# Side-chain swaps in a minibinder for a Terrabacteria protein

The target is a pyridoxamine 5'-phosphate oxidase N-terminal domain-containing protein from the Terrabacteria group.

Target sequence: MLIPLSHQALLDGPYWAALTTVMPDGQPQTTPVWCNIEGDFVMVNTMRGFRKEKNMRANPRVTLLVYDPRNPFRNIEVRGEVVEMTETGAVEHNDRLAQLYLGNPAAHFFGDAIPAALAVKFQPVKVSIKPLHVRVEG

Starting binder sequence: MKELTKKEIIEIAKEAFKKGNLFEIQLILNKKLKDSNYKAIPFGGESDDFIILSFVAKDGGEPIAVEFPK

A model of the two together, with the target as the first chain:
């Protein structure tokens, strides 16, 4: 297992993650995301048509960094490859991320994280990232 | 606790957006929302045409989303 037990909580807890994707011209682009772990994969959620969504479809190589904001010397970097991007189960996954990050087991992403009225504007996409190289500190 | 209105949240979002990238915006929002009734979340929505910032009411009320054109 590439993700060491000592740092799994950084990827499976309510910590902000920095996700880097590759632009069409090769430029790295980094944005904040929510993440969790499902089996051997690091999971993120995005929306159809977002720049990071397009980037990952065109180039599946990504880097994700999570650090403990109370002790940034404690961190984990995942260099990975997107192996699945699907709308199937993506609303449910986004709800699980909302429950985790908002600390509310009844939360829905549309309704509790963003206004429910915006649900017609956005289509969630569930992204599975296979770790290729993992580095930890702290 | 500081009780911020929707109008005040929109003004905070506008000022933070002027500062640049999403991480810098988030740091500014965290500072301005400290001890208030809202927190920002990393929805980080970015398309070719817009950026969206989202604000969650700490009391479980309706969230606020603010969209900025690129």
């Amino acid at each position: 297992m590439l993700i060491p037990l000592s740092h799994q909580a950084l990827l499976d807890g309510p910590y902000w993650a920095a996700l880097t994707t590759v632009m069409p011209d090769g430029q790295p682009q980094t944005t904040p995301v929510w993440c969790n772990i499902e089996g051997d994969f690091v999971m993120v959620n995005t929306m159809r048509g977002f720049r990071k969504e397009k980037n990952m479809r065109a180039n599946p190589r990504v880097t994700l960094l999570v650090y403990d904001p109370r002790n940034p010397f404690r961190n984990i970097e995942v260099r990975g490859e997107v192996v699945e991007m699907t709308e199937t189960g993506a609303v449910e996954h986004n709800d699980r991320l909302a429950q985790l990050y908002l600390g509310n087991p009844a939360a829905h992403f549309f309704g509790d994280a963003i206004p429910a009225a915006l649900a017609v504007k956005f289509q969630p996409v569930k992204v599975s990232i296979k770790p290729l190289h993992v580095r930890v500190e702290g | 606790m500081k009780e911020l209105t929707k109008k005040e949240i929109i003004e905070i979002a506008k000022e933070a957006f002027k500062k640049g990238n999403l991480f810098e915006i988030q740091l500014i929002l965290n500072k301005k929302l400290k001890d208030s009734n809202y927190k920002a979340i990393p929805f980080g929505g970015e398309s070719d045409d817009f950026i969206i910032l989202s604000f969650v009411a700490k009391d479980g009320g309706e969230p606020i989303a603010v969209e900025f054109p690129k």

All the structures and shifts in binding described here are computed predictions, not measurements.

(1) The binder swap A40->M is predicted to be harmless but no help, so the starting design remains the parent sequence. Alanine, on the first strand, only grazes the target's W16, and the longer methionine does no more.

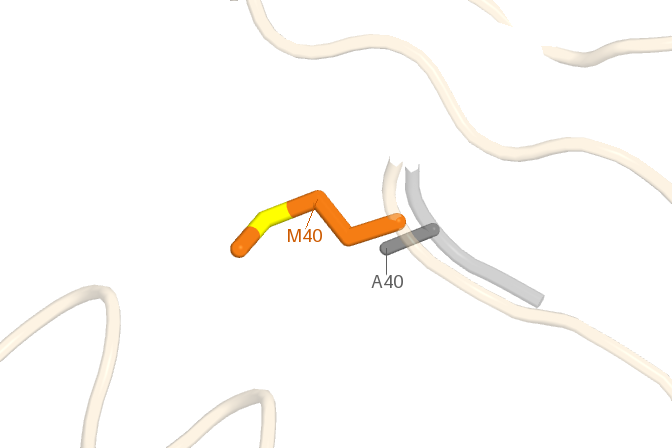
A40->M, with the old side chain gray and the new one orange; target residues, blue in the close-ups, are too distant to appear here. These views use one predicted model apiece and draw its polar contacts as dashes; the text counts only contacts that most of the models share.

(2) Next door, I41->H scores about level with the parent sequence and is not kept. Isoleucine rests against the target's W34 and A113. Histidine holds both contacts, reaches target F109 and hydrogen bonds to the A113 backbone. The cost of burying a polar ring may cancel those gains.

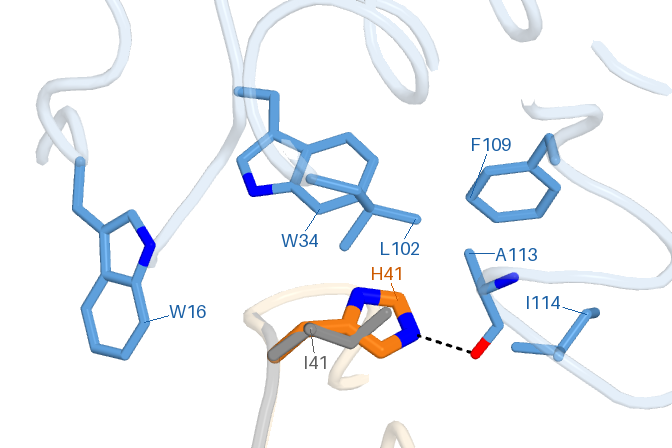
I41->H among target residues including W34, F109 and A113.

(3) I52->R, on the second strand, is predicted to be harmful. Arginine still lies against the target's F122, as isoleucine does, but brings a positive charge close to target K121, which probably repels it. The binder's F50 also loses target F122, and its P42 loses target W34.

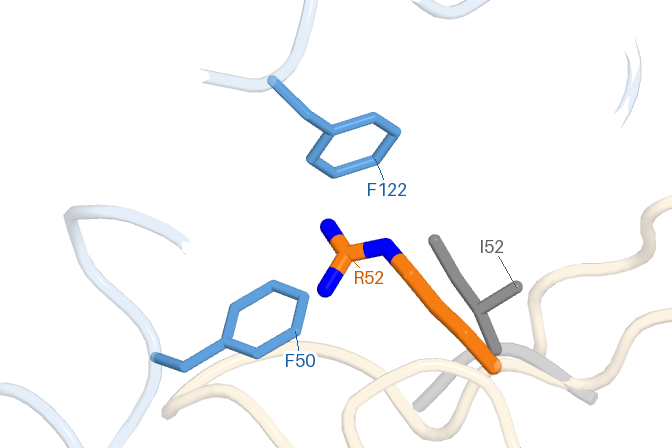
I52->R with the target's F50 and F122.

(4) A mutant with the loop swaps F43->N and D48->W scores far below the parent sequence. Originally, F43 nestles among the target's M47, F50, F109 and I114, while D48 forms salt bridges with target R51 and K54. The mutant cannot be placed reliably on the target. Giving up hydrophobic packing and charge pairing together is a plausible cause, though their shares are unknown.

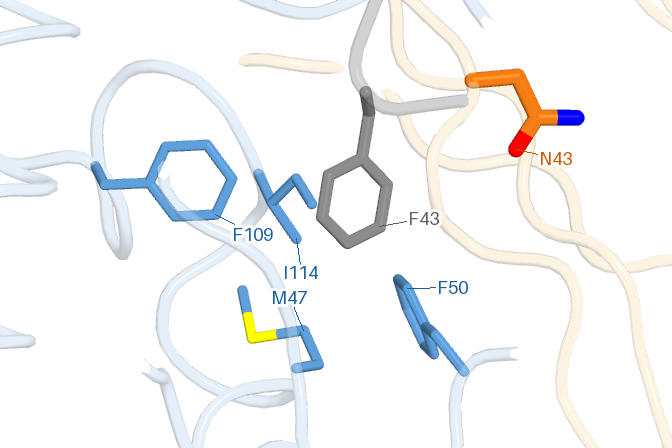
F43->N with the target's M47, F50, F109 and I114.

(5) Together, F23->N and G44->E are predicted to be harmful. On the second helix, F23 covers the target's A18, T31 and P32, whereas the small, polar asparagine finds no lasting contact. In the loop, glutamate trades glycine's backbone hydrogen bond to target K52 for a salt bridge. Lost packing, lost glycine flexibility or both could outweigh the new charge pair.

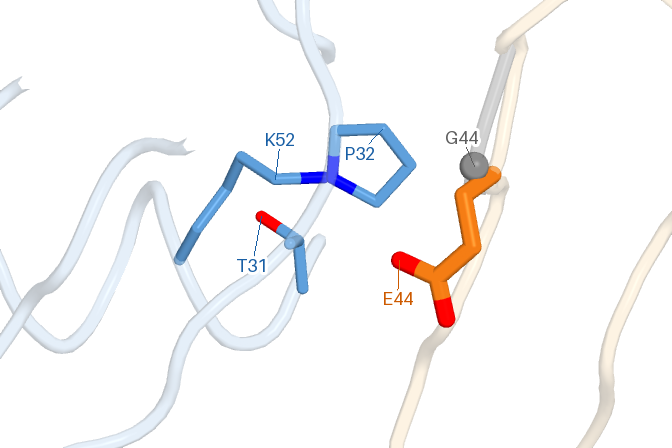
G44->E beside the target's T31, P32 and K52.

(6) The mutant carrying Q26->H and S47->T scores above the parent sequence and takes its place. Histidine, on the second helix, leans on the target's W16 as glutamine does. In the loop, serine only brushes target G49, F50 and R51, while threonine settles against that F50. Its extra methyl group is a likely contributor, but neither swap is tested alone.

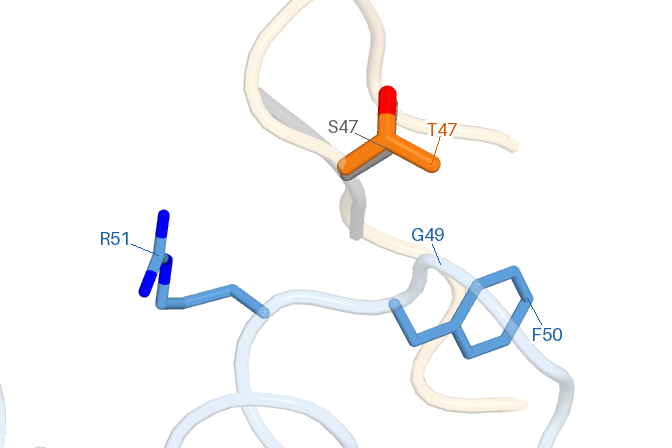
S47->T beside the target's G49, F50 and R51.

(7) Pairing I41->V with P63->F is predicted to be very harmful. In the parent sequence, I41 meets the target's W34 and A113, and P63, on the third strand, fits against the target loop from G111 to P115. No dependable arrangement emerges for the mutant, so its contacts cannot be read. Phenylalanine may be too bulky here, and the shorter valine may also matter.

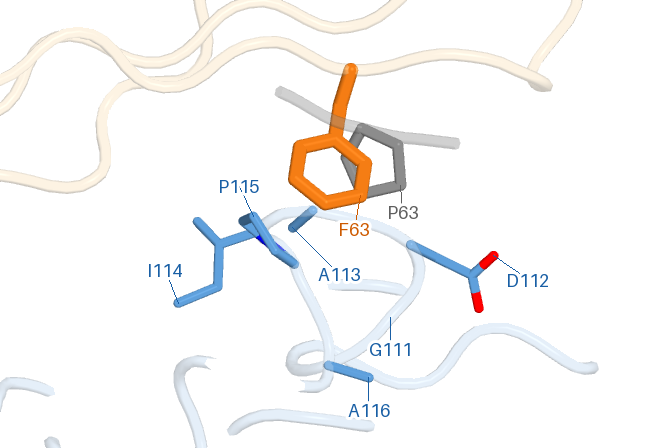
P63->F with target residues G111 through A116.

(8) P42->K scores below the parent sequence. This loop proline tucks against the target's W16, P32 and W34, while lysine merely skims W16 and P32. The binder's F23, H26 and F43 also lose contacts, although I41 and I52 gain some. A compact, rigid ring appears to suit this tryptophan-lined spot better than a flexible, charged chain.

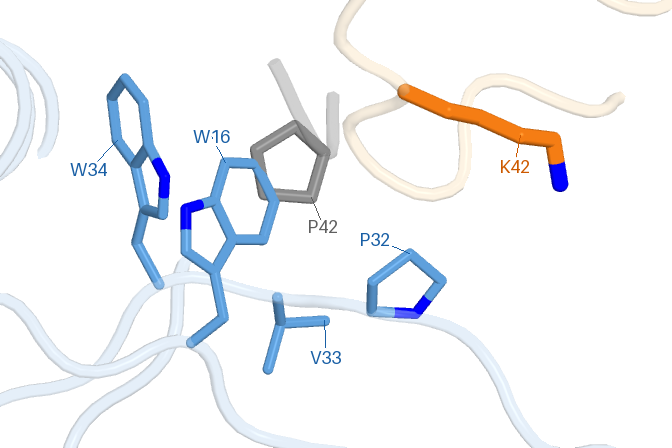
P42->K with the target's W16, P32, V33 and W34.

(9) With I41->V and P63->N, the mutant scores far below the parent sequence. Valine still reaches the target's W34 and A113. Asparagine hydrogen bonds to the backbone of target G111 and D112, but gives up proline's broad packing along that loop. This suggests that position 63 needs nonpolar contact, though valine could share the blame.

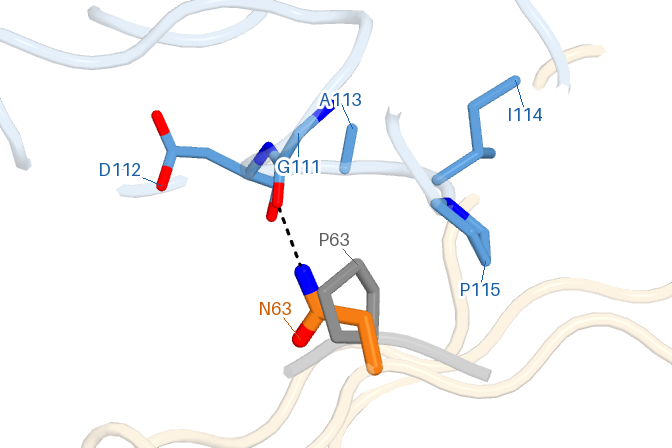
P63->N with target residues G111 through P115.

(10) Combining A40->K with F43->L is predicted to be harmful. Lysine, like alanine, hardly reaches the target's W16. Leucine keeps target F109 but lets go of M47, F50 and I114, and the binder's S54 loses its hydrogen bond to the target's A113 backbone. The contacts point toward position 43, where leucine may not fill the space of an aromatic ring.

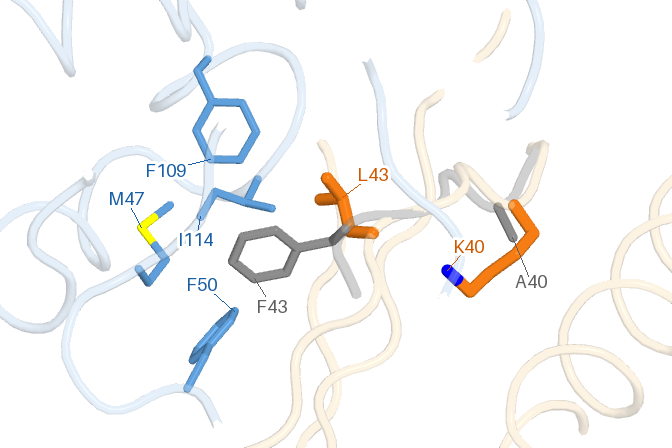
F43->L and A40->K, with the target's M47, F50, F109 and I114.

(11) The H26->K and I41->V mutant scores below the parent sequence. Lysine preserves histidine's contact with the target's W16, while valine holds target W34 but this time loses A113. Every mutant containing I41->V has fared poorly, yet each carries another swap, so the case against valine is circumstantial.

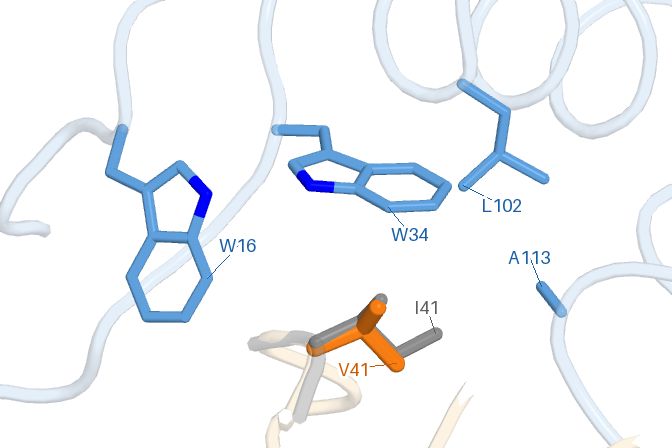
I41->V with the target's W16, W34, L102 and A113.

(12) D48->Q plus I64->L is predicted to be harmful. Neutral glutamine gives up aspartate's salt bridges to the target's R51 and K54 and finds no stable replacement. On the third strand, position 64 only grazes target P115 with either side chain, so the missing charge is the likelier explanation.

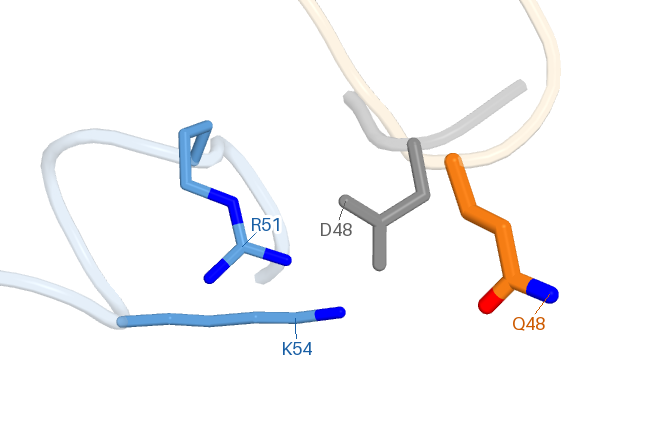
D48->Q with the target's R51 and K54.

(13) Two strand swaps, S54->T and A65->S, together score below the parent sequence. Threonine gains packing against the target's I114 but loses serine's hydrogen bond to the A113 backbone. At position 65, serine touches target P115 as alanine does, now bringing a hydroxyl to a nonpolar ring. Either change could be costly.

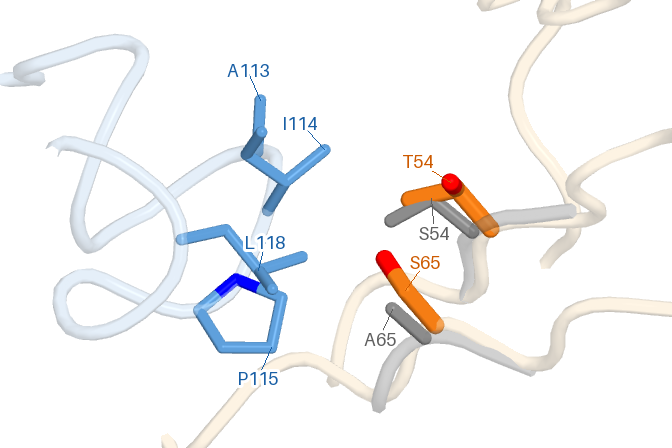
A65->S and S54->T with the target's A113, I114, P115 and L118.

(14) F23->V with P63->V is predicted to be helpful, and both enter the parent sequence. V23 keeps the target's T30 and T31, leaves A18 and P32, and picks up W16. V63 retains target D112, I114 and P115 but not G111 or A113. Elsewhere, binder G44 gains a backbone-to-backbone hydrogen bond with target P32 and binder S54 meets target I114, while the binder's F43 and V56 lose target M47 and L102, respectively. Compact nonpolar side chains may let the binder settle differently, though neither valine can be credited alone.

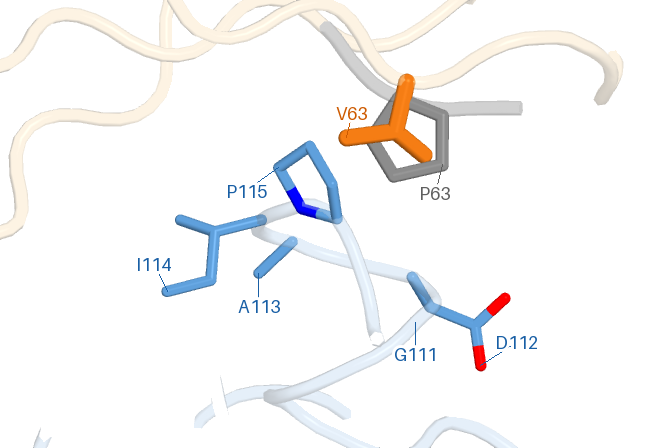
P63->V with target residues G111 through P115.

(15) The loop swap G45->Q scores far below the parent sequence. Glycine makes only glancing contact with the target's F50 and K52, and glutamine only with that F50, which hardly explains so large a drop. Farther away, binder L22 loses target P32 and binder S54 loses target I114. Perhaps the loop needs a backbone shape that glycine adopts most easily.

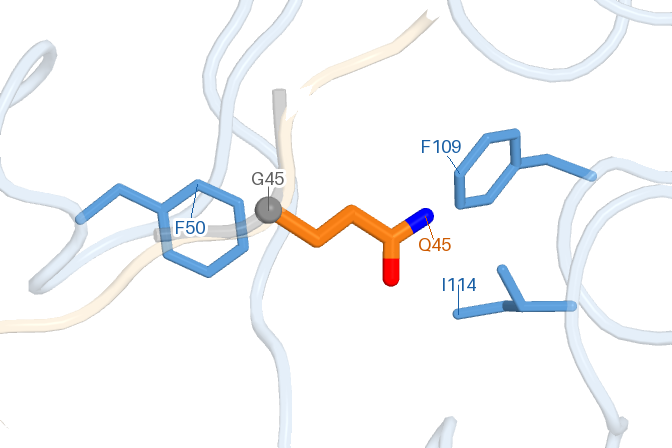
G45->Q with the target's F50, F109 and I114.

(16) N30->D, on the second helix, scores above the parent sequence and is kept. Asparagine has no consistent partner, whereas aspartate hydrogen bonds to the target's W16, presumably because its carboxylate is a good acceptor for the indole NH. The binder's E46 also gains a hydrogen bond to target Q29.

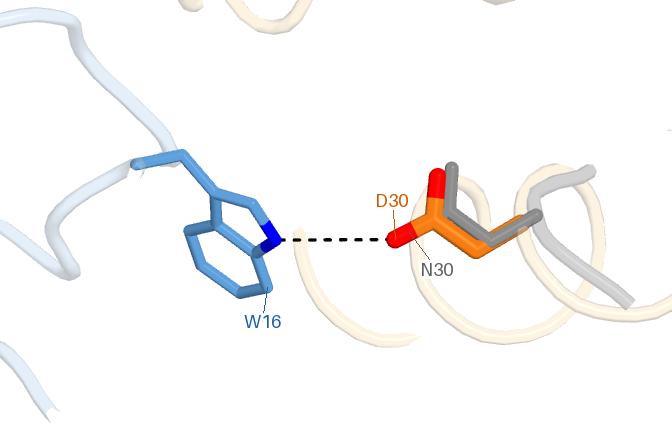
N30->D with the target's W16.

The best design overall carries F23->V, Q26->H, N30->D, S47->T and P63->V. It scores far above the starting binder, and its interface is predicted with confidence.

Final binder sequence: MKELTKKEIIEIAKEAFKKGNLVEIHLILDKKLKDSNYKAIPFGGETDDFIILSFVAKDGGEVIAVEFPK

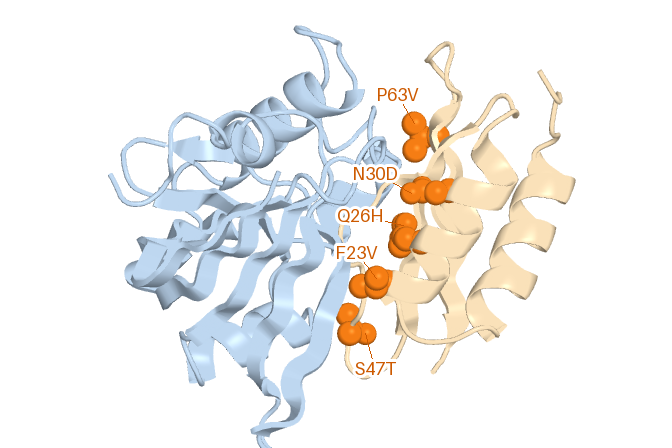
The final complex, with the target pale blue, the binder pale orange and the side chains that differ from the start as orange spheres.

The predictions favor a binder whose loop from 42 to 48 matches the target in both shape and charge. That means proline at 42 against the target's W16, P32 and W34, and an aromatic ring at 43 among target F50, F109 and I114. It also means glycines at 44 and 45, threonine at 47 against target F50, and a negative charge at 48 for target R51 and K54.

Around that loop, they favor compact nonpolar side chains at binder positions 23, 63 and 65, isoleucine or histidine at 41, and a hydrophobic residue at 52 for the target's F122. Histidine at 26 and serine at 54 belong to the preferred set, as does an aspartate at 30 that accepts a hydrogen bond from target W16. Many of these preferences rest on paired swaps and are tentative. The clearest things to avoid are lysine at 42, glutamine at 45 and arginine at 52, near the target's K121. The paired swaps also caution against shrinking 43, neutralizing 48, putting asparagine at 23 or 63, or placing a bulky ring at 63.